Designing a minibinder against a Hymenobacter DUF3471 domain-containing protein

The surface to be covered on this DUF3471 domain-containing protein from Hymenobacter is a set of strands and their neighboring loops, where aromatic and aliphatic side chains lie among acidic ones. The binder is a helical chain of 80 residues. All structures and binding effects here are computed predictions, and none is an experimental finding.

Target sequence: MSYRYVGILLFLLMACFSAKAQTRKPKTVAPNTLFQGIWAVGPNENAEFEVRGSRLTYVEFPDTPVRYRITPTTLTIFNEDGPSVCRIRKLTKDSLVYVTSGGFTVRLYKRR

Starting binder: DRELREEFSEILQEEAERFPGSPELFERYARAEMLKILRRLREEARRSGDARGRRAFNYVADFLIEIRMYRHELERERAA

A model of the two together, with the target as the first chain:
């Protein structure tokens, strides 16, 4: 490999770094979009809750939908008494892992 | 809130210790205990205005998920 090509490669790497060294923001897919759907303990298990729009409805309590707020790191479920704040460990289109305020780790999968 | 959470966690542990070889019995009895407590708290809230009964509803929903997840852990251990 000639030294001419090494210089070109280094220049291109420098240009990539110099052209836009702006801070890269986290992934732009909105957490609310990822959170939509029906979540269950396993892909072939009955649902635990459904998220539709601004509402979260537990299957065990179908007449009592609750509101929620979600960020890349936090899921807040607004019960009657006040917020239940959970820490998100993973949120993709198919997987959700969060830690409840009591320290229990919940692992859910979006139903197919 | 924290007191209800700790009480529910103790029930989870007690039922798991009682049914170590049967994930199905664990889930059945743990759910039954949670729902009895919820019903009692809600009836007390209706009669006396105890706000805990109205609040326990959503905490029990989360805890039913925890029970299902723990049953799955027991099933995986049995299958291994």
């Amino acid at each position: 490999m000639s030294y001419r090509y090494v210089g070109i490669l280094l220049f291109l790497l420098m240009a990539c770094f110099s052209a836009k060294a702006q801070t890269r923001k986290p992934k732009t897919v909105a957490p609310n979009t990822l959170f939509q759907g029906i979540w269950a303990v396993g892909p072939n298990e009955n649902a635990e809750f459904e998220v539709r729009g601004s509402r979260l409805t537990y299957v065990e309590f179908p007449d009592t939908p609750v509101r929620y707020r979600i960020t890349p790191t936090t899921l807040t479920i607004f019960n009657e008494d006040g917020p239940s704040v959970c820490r998100i460990r993973k949120l993709t289109k198919d997987s959700l892992v969060y830690v409840t305020s009591g320290g229990f780790t919940v692992r859910l999968y979006k139903r197919r | 809130d924290r007191e209800l959470r700790e009480e529910f966690s103790e029930i989870l542990q007690e039922e798991a210790e009682r049914f170590p070889g049967s994930p199905e019995l664990f889930e059945r009895y743990a759910r039954a205990e949670m729902l009895k407590i919820l019903r009692r708290l809600r009836e007390e809230a209706r009669r006396s205005g105890d706000a805990r009964g109205r609040r326990a509803f959503n905490y029990v929903a989360d805890f039913l998920i925890e029970i299902r997840m723990y049953r799955h852990e027991l099933e995986r251990e049995r299958a291994a």

Each candidate carries mutations in the binder and is compared with the working design, the best one so far. The starting binder has no reliably predicted position on the target, so its residues have no known contacts.

Problem: What does Arg31Lys + Asp62Thr do, keeping a positive charge in helix 2 and removing a negative one from helix 3?

Solution: Predicted affinity is essentially unchanged. The binder's position remains uncertain, and the starting sequence stays as the working design.

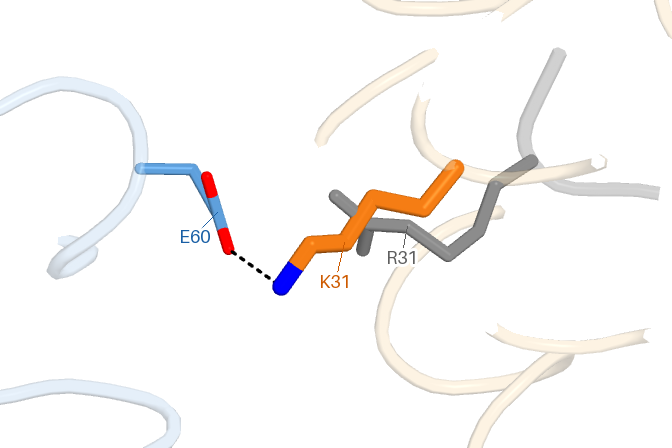
Arg31Lys near target Glu60, with the old side chain gray, the new one orange and target residues blue. Each close-up shows one of several predicted models, with close polar atoms joined by dashes; a bond that most other predictions lack is treated as absent in the text.

Problem: How does Arg5Leu + Arg31Lys + Ala61Leu fare, with new leucines in helices 1 and 3?

Solution: Predicted affinity decreases. The added hydrophobic bulk produces no dependable interface, and no single mutation can be blamed.

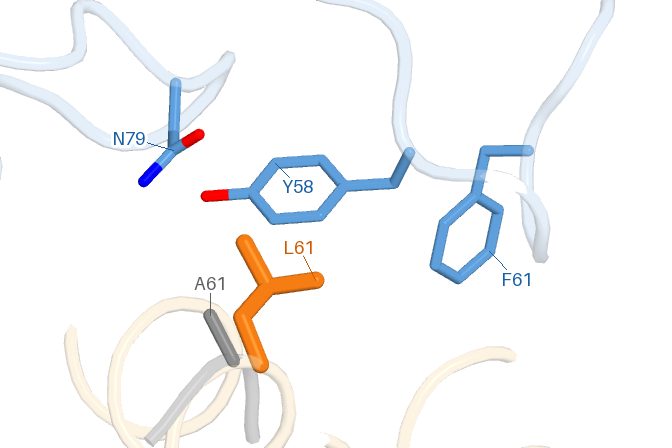
Ala61Leu with target Tyr58, Phe61 and Asn79, the old binder overlaid on the new pose.

Problem: What follows from Ala56Asp, which puts an acid in the loop before helix 3?

Solution: The mutation decreases predicted affinity. Charge repulsion from an acidic surface is conceivable, but there is no trustworthy pose to show it.

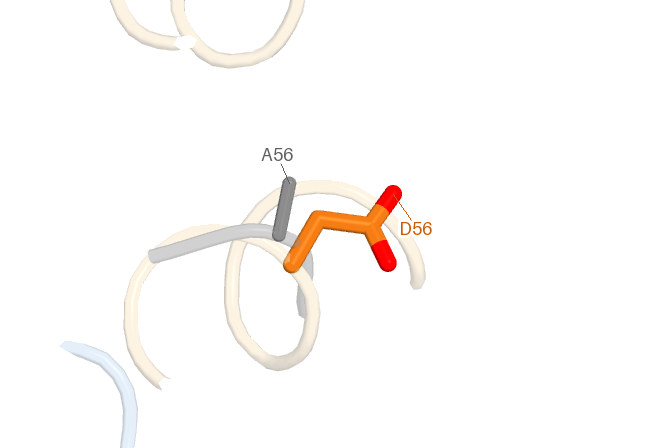
Ala56Asp, the old binder overlaid on the new pose, with no target residue close enough to draw.

Problem: What happens when Asp62Tyr replaces a small acid in helix 3 with an aromatic ring?

Solution: There is a decrease in predicted affinity. The binder is still not placed with confidence, so the cause is unknown.

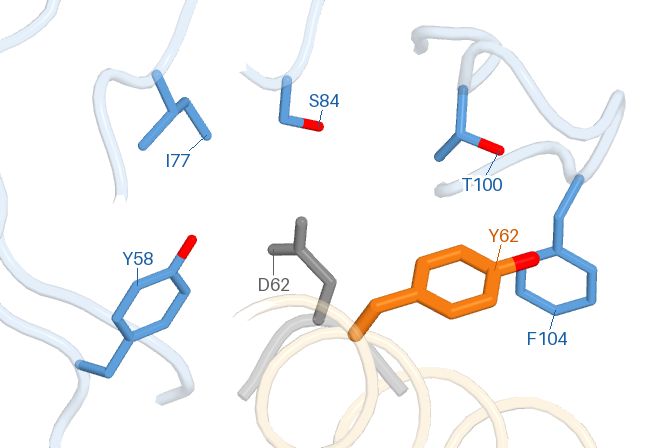
Asp62Tyr with target Tyr58, Ser84, Thr100 and Phe104.

Problem: What about Leu38Lys + Ile65Met, adding a charge to helix 2 and a flexible hydrophobic chain to helix 3?

Solution: Together they decrease predicted affinity. No reliable contacts emerge, and their effects cannot be separated.

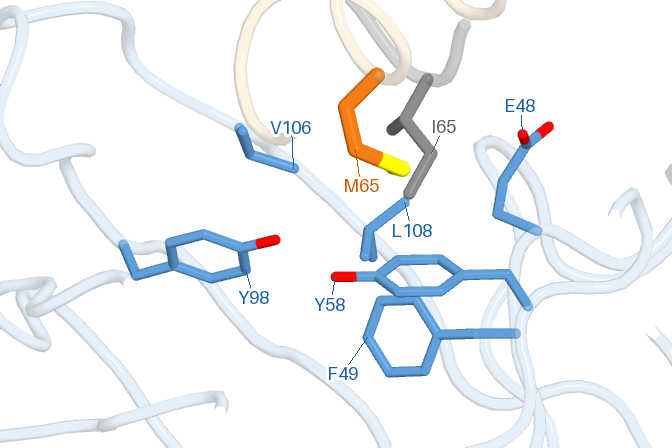
Ile65Met with target Glu48, Phe49, Tyr58, Val106 and Leu108.

Problem: Does it matter if Arg31Ala trims a long basic side chain in helix 2 to a methyl group?

Solution: Predicted affinity holds about level, with the pose still unresolved. This arginine appears to contribute little at this stage.

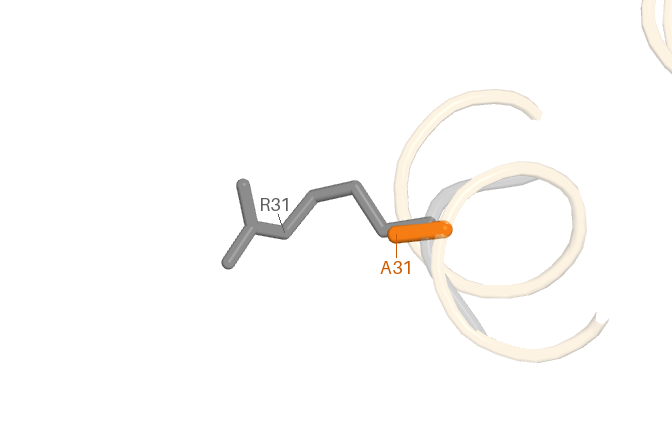
Arg31Ala, the old binder overlaid on the new pose, with no target residue close enough to draw.

Problem: Where does Arg5Asp + Leu64Arg lead, reversing a charge in helix 1 and adding one to helix 3?

Solution: It leads to decreased predicted affinity. With no settled interface, contacts cannot explain why.

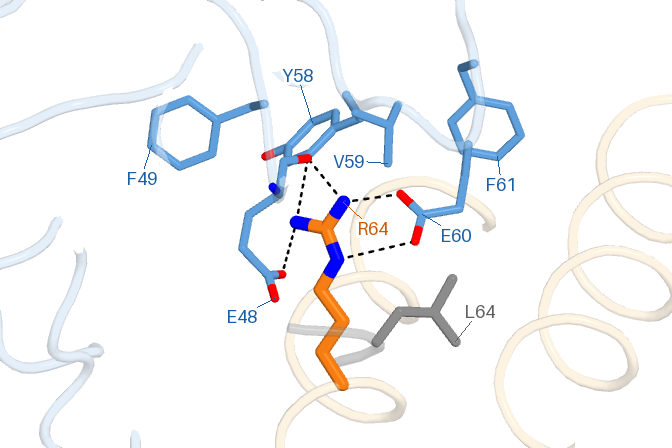
Leu64Arg with target Glu48, Tyr58, Glu60 and Phe61.

Problem: What is the effect of Phe57Met, trading a ring for a flexible chain at the start of helix 3?

Solution: Predicted affinity decreases, and the placement stays too uncertain to supply a reason.

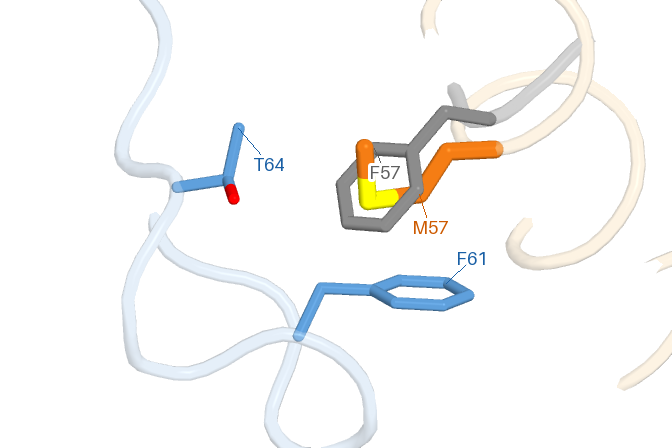
Phe57Met with target Phe61 and Thr64.

Problem: How does the binder respond to Arg68Ile, which swaps a charge in helix 3 for a branched hydrocarbon?

Solution: This decreases predicted affinity, again without a credible pose. None of the mutations so far is carried forward.

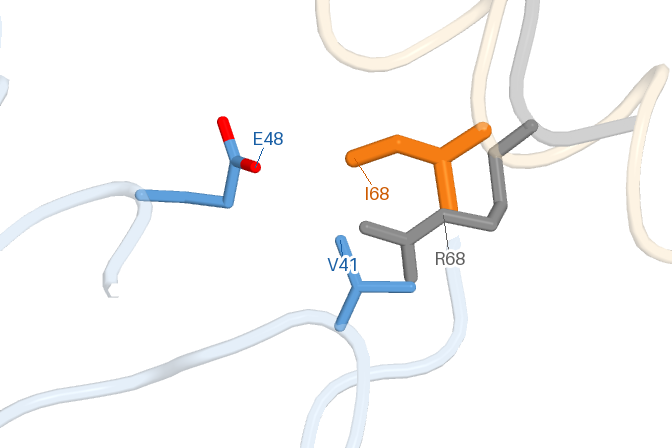
Arg68Ile with target Val41 and Glu48, the old binder overlaid on the new pose.

Problem: What does Phe57Lys + His72Tyr do, changing two widely separated positions in helix 3?

Solution: Predicted affinity increases, and the binder now takes a well-defined position. Lys57 rests against target Phe61, while Tyr72 lies on target Val41, Gly42 and Glu45. Lysine offers a hydrocarbon stem and a charge suited to an acidic neighborhood, and tyrosine offers a broad ring. They may secure the helix at two points, though neither is tested alone. This becomes the working design.

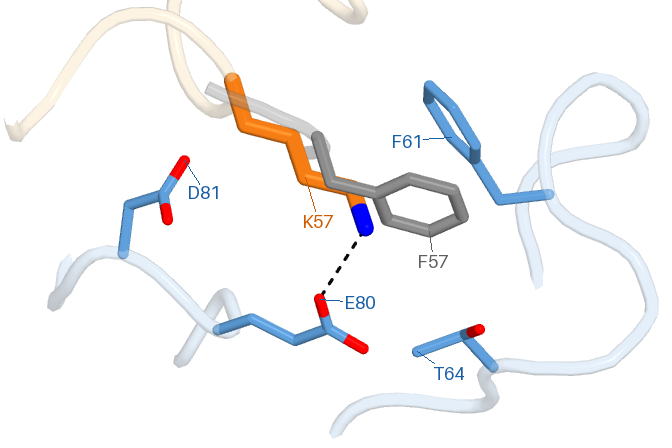
Phe57Lys with target Phe61, Thr64, Glu80 and Asp81.

Problem: Binder Asp62 only grazes target Tyr58. What happens with Asp62Ser?

Solution: Predicted affinity decreases, and the pose becomes uncertain. So light a contact hardly explains this, although the negative charge may matter.

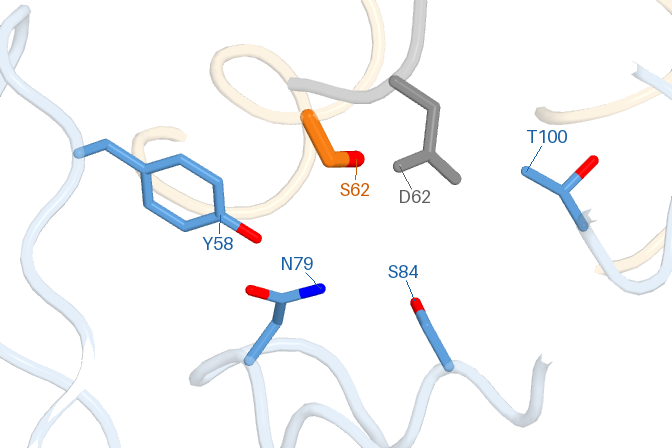
Asp62Ser with target Tyr58, Asn79, Ser84 and Thr100.

Problem: In the binder, loop residue Arg54 has no lasting target contact, Asp62 grazes target Tyr58, and Ile65 sits on target Glu48, Phe49 and Tyr58. What comes of Arg54Lys + Asp62Tyr + Ile65Gln?

Solution: Predicted affinity decreases sharply, and the defined pose is lost. A polar amide on a largely aromatic patch is a plausible cause, but Asp62Tyr was also unfavorable alone in the starting binder.

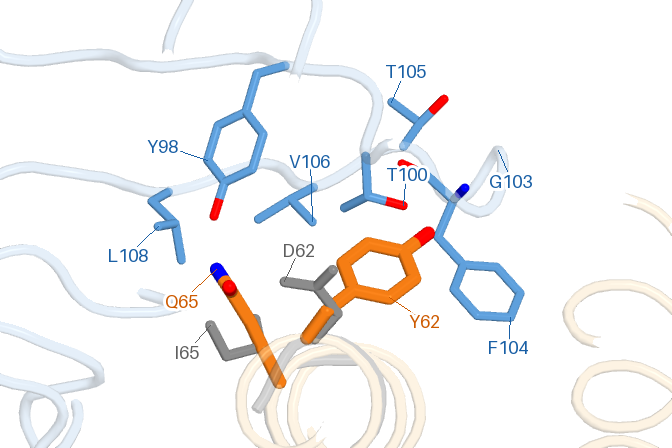
Ile65Gln and Asp62Tyr with target Tyr98, Phe104, Val106 and Leu108, the variant overlaid on the earlier pose.

Problem: Binder Tyr59 makes no consistent target contact, and its helix 3 neighbor Leu64 leans on target Glu60. How does Tyr59Arg + Leu64Ala fare?

Solution: The pair brings a large decrease in predicted affinity and leaves no reliable pose. Alanine probably gives up the leucine's packing, though the tyrosine could also matter, perhaps to the binder's fold.

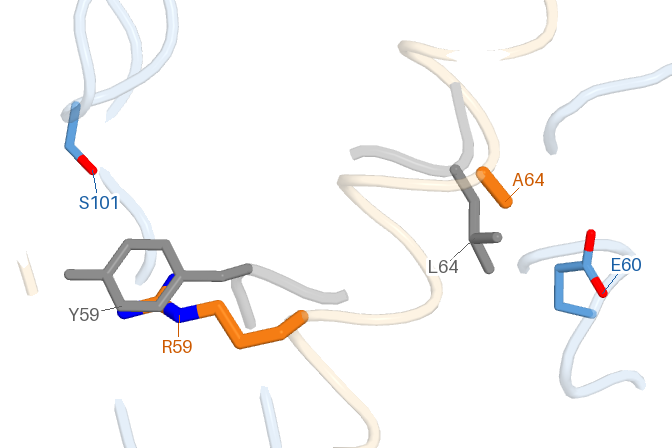
Tyr59Arg and Leu64Ala with target Glu60 and Ser101.

Problem: Binder loop residue Arg55 brushes target Asp81, while Arg68 touches target Val41 and Glu48 and forms salt bridges to Glu48 and Glu60. What does Arg55Lys + Arg68Ile do?

Solution: Predicted affinity decreases greatly, and the binder's placement is again in doubt. Isoleucine cannot pair with either glutamate, making it a likelier cause than the conservative lysine. That reading fits the earlier result for Arg68Ile alone.

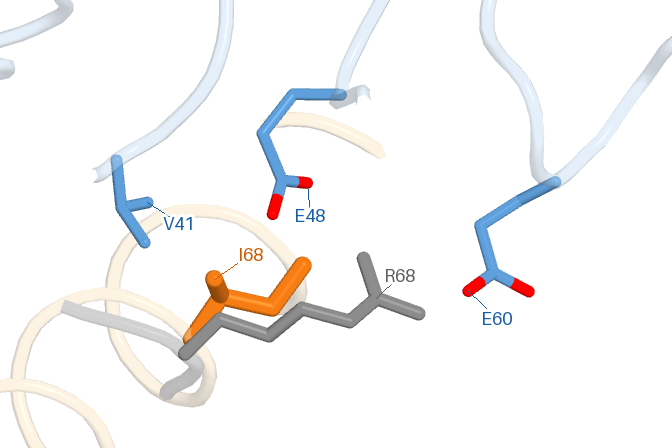
Arg68Ile with target Val41, Glu48 and Glu60, the variant overlaid on the earlier pose.

Problem: Binder Arg39, in helix 2, has no regular target contact, and Asp62 still just reaches target Tyr58. What follows from Arg39Glu + Asp62Glu?

Solution: There is a large increase in predicted affinity, and both mutations enter the working design. Glu39 makes no steady contact, Glu62 only skims target Ser84, and binder Asn58 loses a hydrogen bond to target Asn79. These contacts do not explain the gain, and either mutation could be responsible.

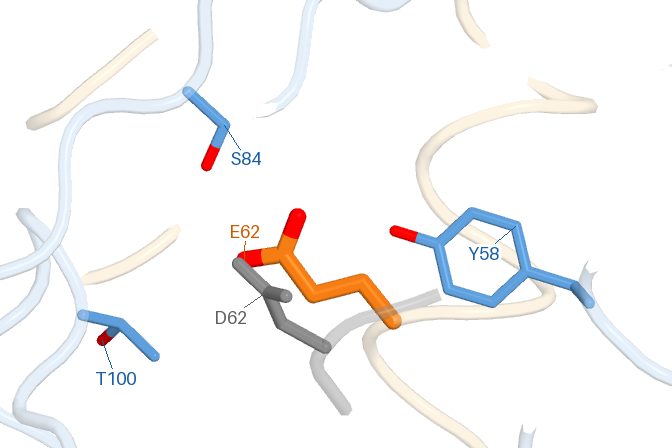
Asp62Glu with target Tyr58, Ser84 and Thr100.

Problem: Binder Met69, in helix 3, lies across target Val41 and the strand from Phe104 to Arg107. What is the effect of Met69Gln?

Solution: Predicted affinity decreases, so methionine stays. Gln69 hydrogen-bonds to the backbone of target Thr105 and Arg107 and still touches Val41, Val106 and Arg107. However, binder positions 12, 69 and 70 all lose contact with target Phe104, and binder Ser9 loses its bond to the target Gly102 backbone. Here the new bonds apparently fail to repay those losses.

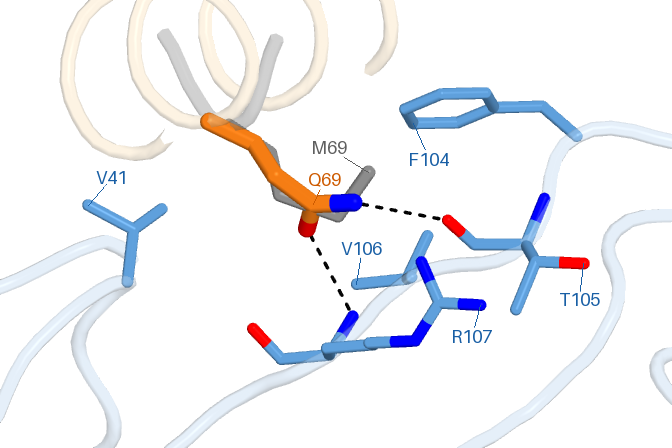
Met69Gln with target Val41, Phe104, Thr105, Val106 and Arg107.

Problem: Binder Arg55 now rests on target Asp81, Glu66 in helix 3 on target Phe104, and Met69 on Val41 and the same strand as before. What about Arg55Ile + Glu66Met + Met69Gln?

Solution: Predicted affinity increases, and all three are kept. Ile55 lightly touches target Glu80, and Met66 lies against target Phe104. Gln69 makes the same backbone bonds but now also touches Phe104, although the binder's Ser9 and Leu12 contacts are still lost. Methionine suits an aromatic ring better than glutamate does and may supply the packing that Met69Gln alone lacks, but its share cannot be separated from that of Ile55.

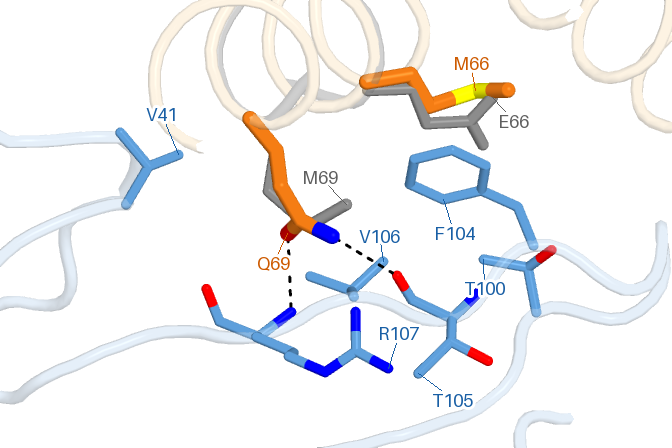
Met69Gln and Glu66Met with target Val41, Phe104, Thr105, Val106 and Arg107.

Problem: Binder Ile65 contacts target Glu48, Phe49 and Tyr58. What does Ile65Met do by itself?

Solution: It increases predicted affinity and joins the working design. Met65 keeps target Glu48 and Phe49, leaves Tyr58, and reaches Val106 and Leu108. The backbone of binder Lys57 also gains a hydrogen bond to target Glu80. The longer, unbranched chain probably fits this hydrophobic patch better. Its earlier poor showing came alongside Leu38Lys, in a binder with no defined pose.

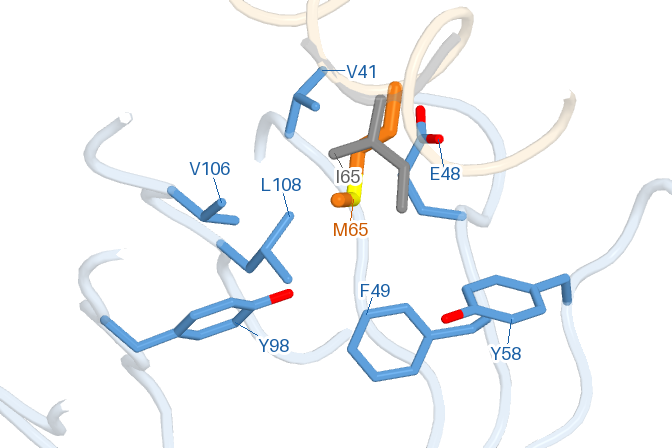
Ile65Met with target Glu48, Phe49, Tyr58, Val106 and Leu108.

Problem: Binder Asp1, at the flexible amino terminus, makes glancing contact with target Asp81. What happens with Asp1Lys?

Solution: Predicted affinity increases, and the mutation is retained. Lys1 has no persistent target contact, but binder Asn58 now meets target Tyr58 and hydrogen-bonds to the backbone of target Asp81. Relief of repulsion between two aspartates may let this region settle.

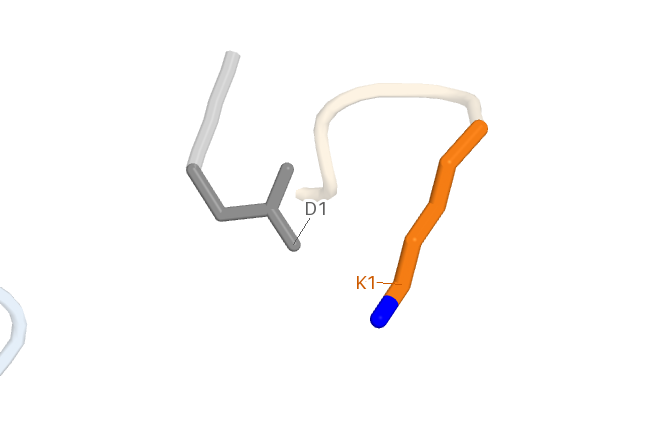
Asp1Lys, the old binder overlaid on the new pose, with no target residue close enough to draw.

This candidate is the best overall, with a confidently modelled interface and a large increase in predicted affinity over the start. It carries Asp1Lys + Arg39Glu + Arg55Ile + Phe57Lys + Asp62Glu + Ile65Met + Glu66Met + Met69Gln + His72Tyr.

Final binder: KRELREEFSEILQEEAERFPGSPELFERYARAEMLKILERLREEARRSGDARGRIAKNYVAEFLMMIRQYRYELERERAA

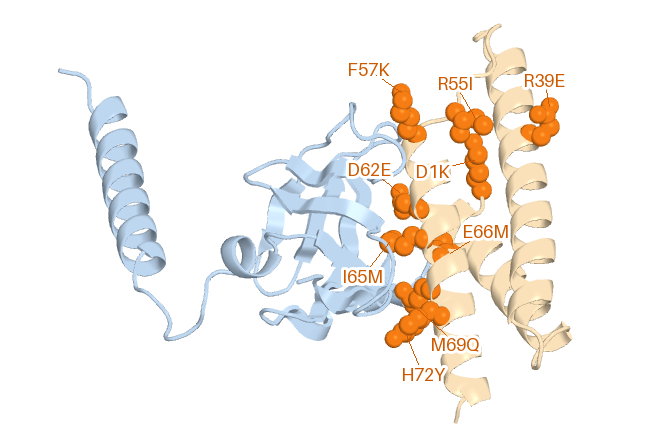
The final complex, with the target pale blue, the binder pale orange and side chains that differ from the start as orange spheres.

What, then, does this target want? The predictions favor an interface carried mainly by binder helix 3, with hydrophobic side chains at its center: Met65 on target Phe49, Val106 and Leu108, Met66 and Tyr70 on target Phe104, and Tyr72 on target Val41. Binder Gln69 bonds to the target's strand backbone, but is favored only in company with Met66 and Ile55.

Around that center, the models favor complementary charges. Binder Arg68 pairs with target Glu48 and Glu60, Lys57 with target Glu80, Arg5 with target Asp81, and Glu73 with target Arg107. Binder Asn58 and Tyr59 hydrogen-bond to target Asp81, and Glu62 to target Asn79.

The predictions argue against removing the charge at binder position 68, placing serine or tyrosine at 62, or keeping an acid at 1. More tentatively, since those mutations came in groups, they discourage shrinking Leu64 or making position 65 polar.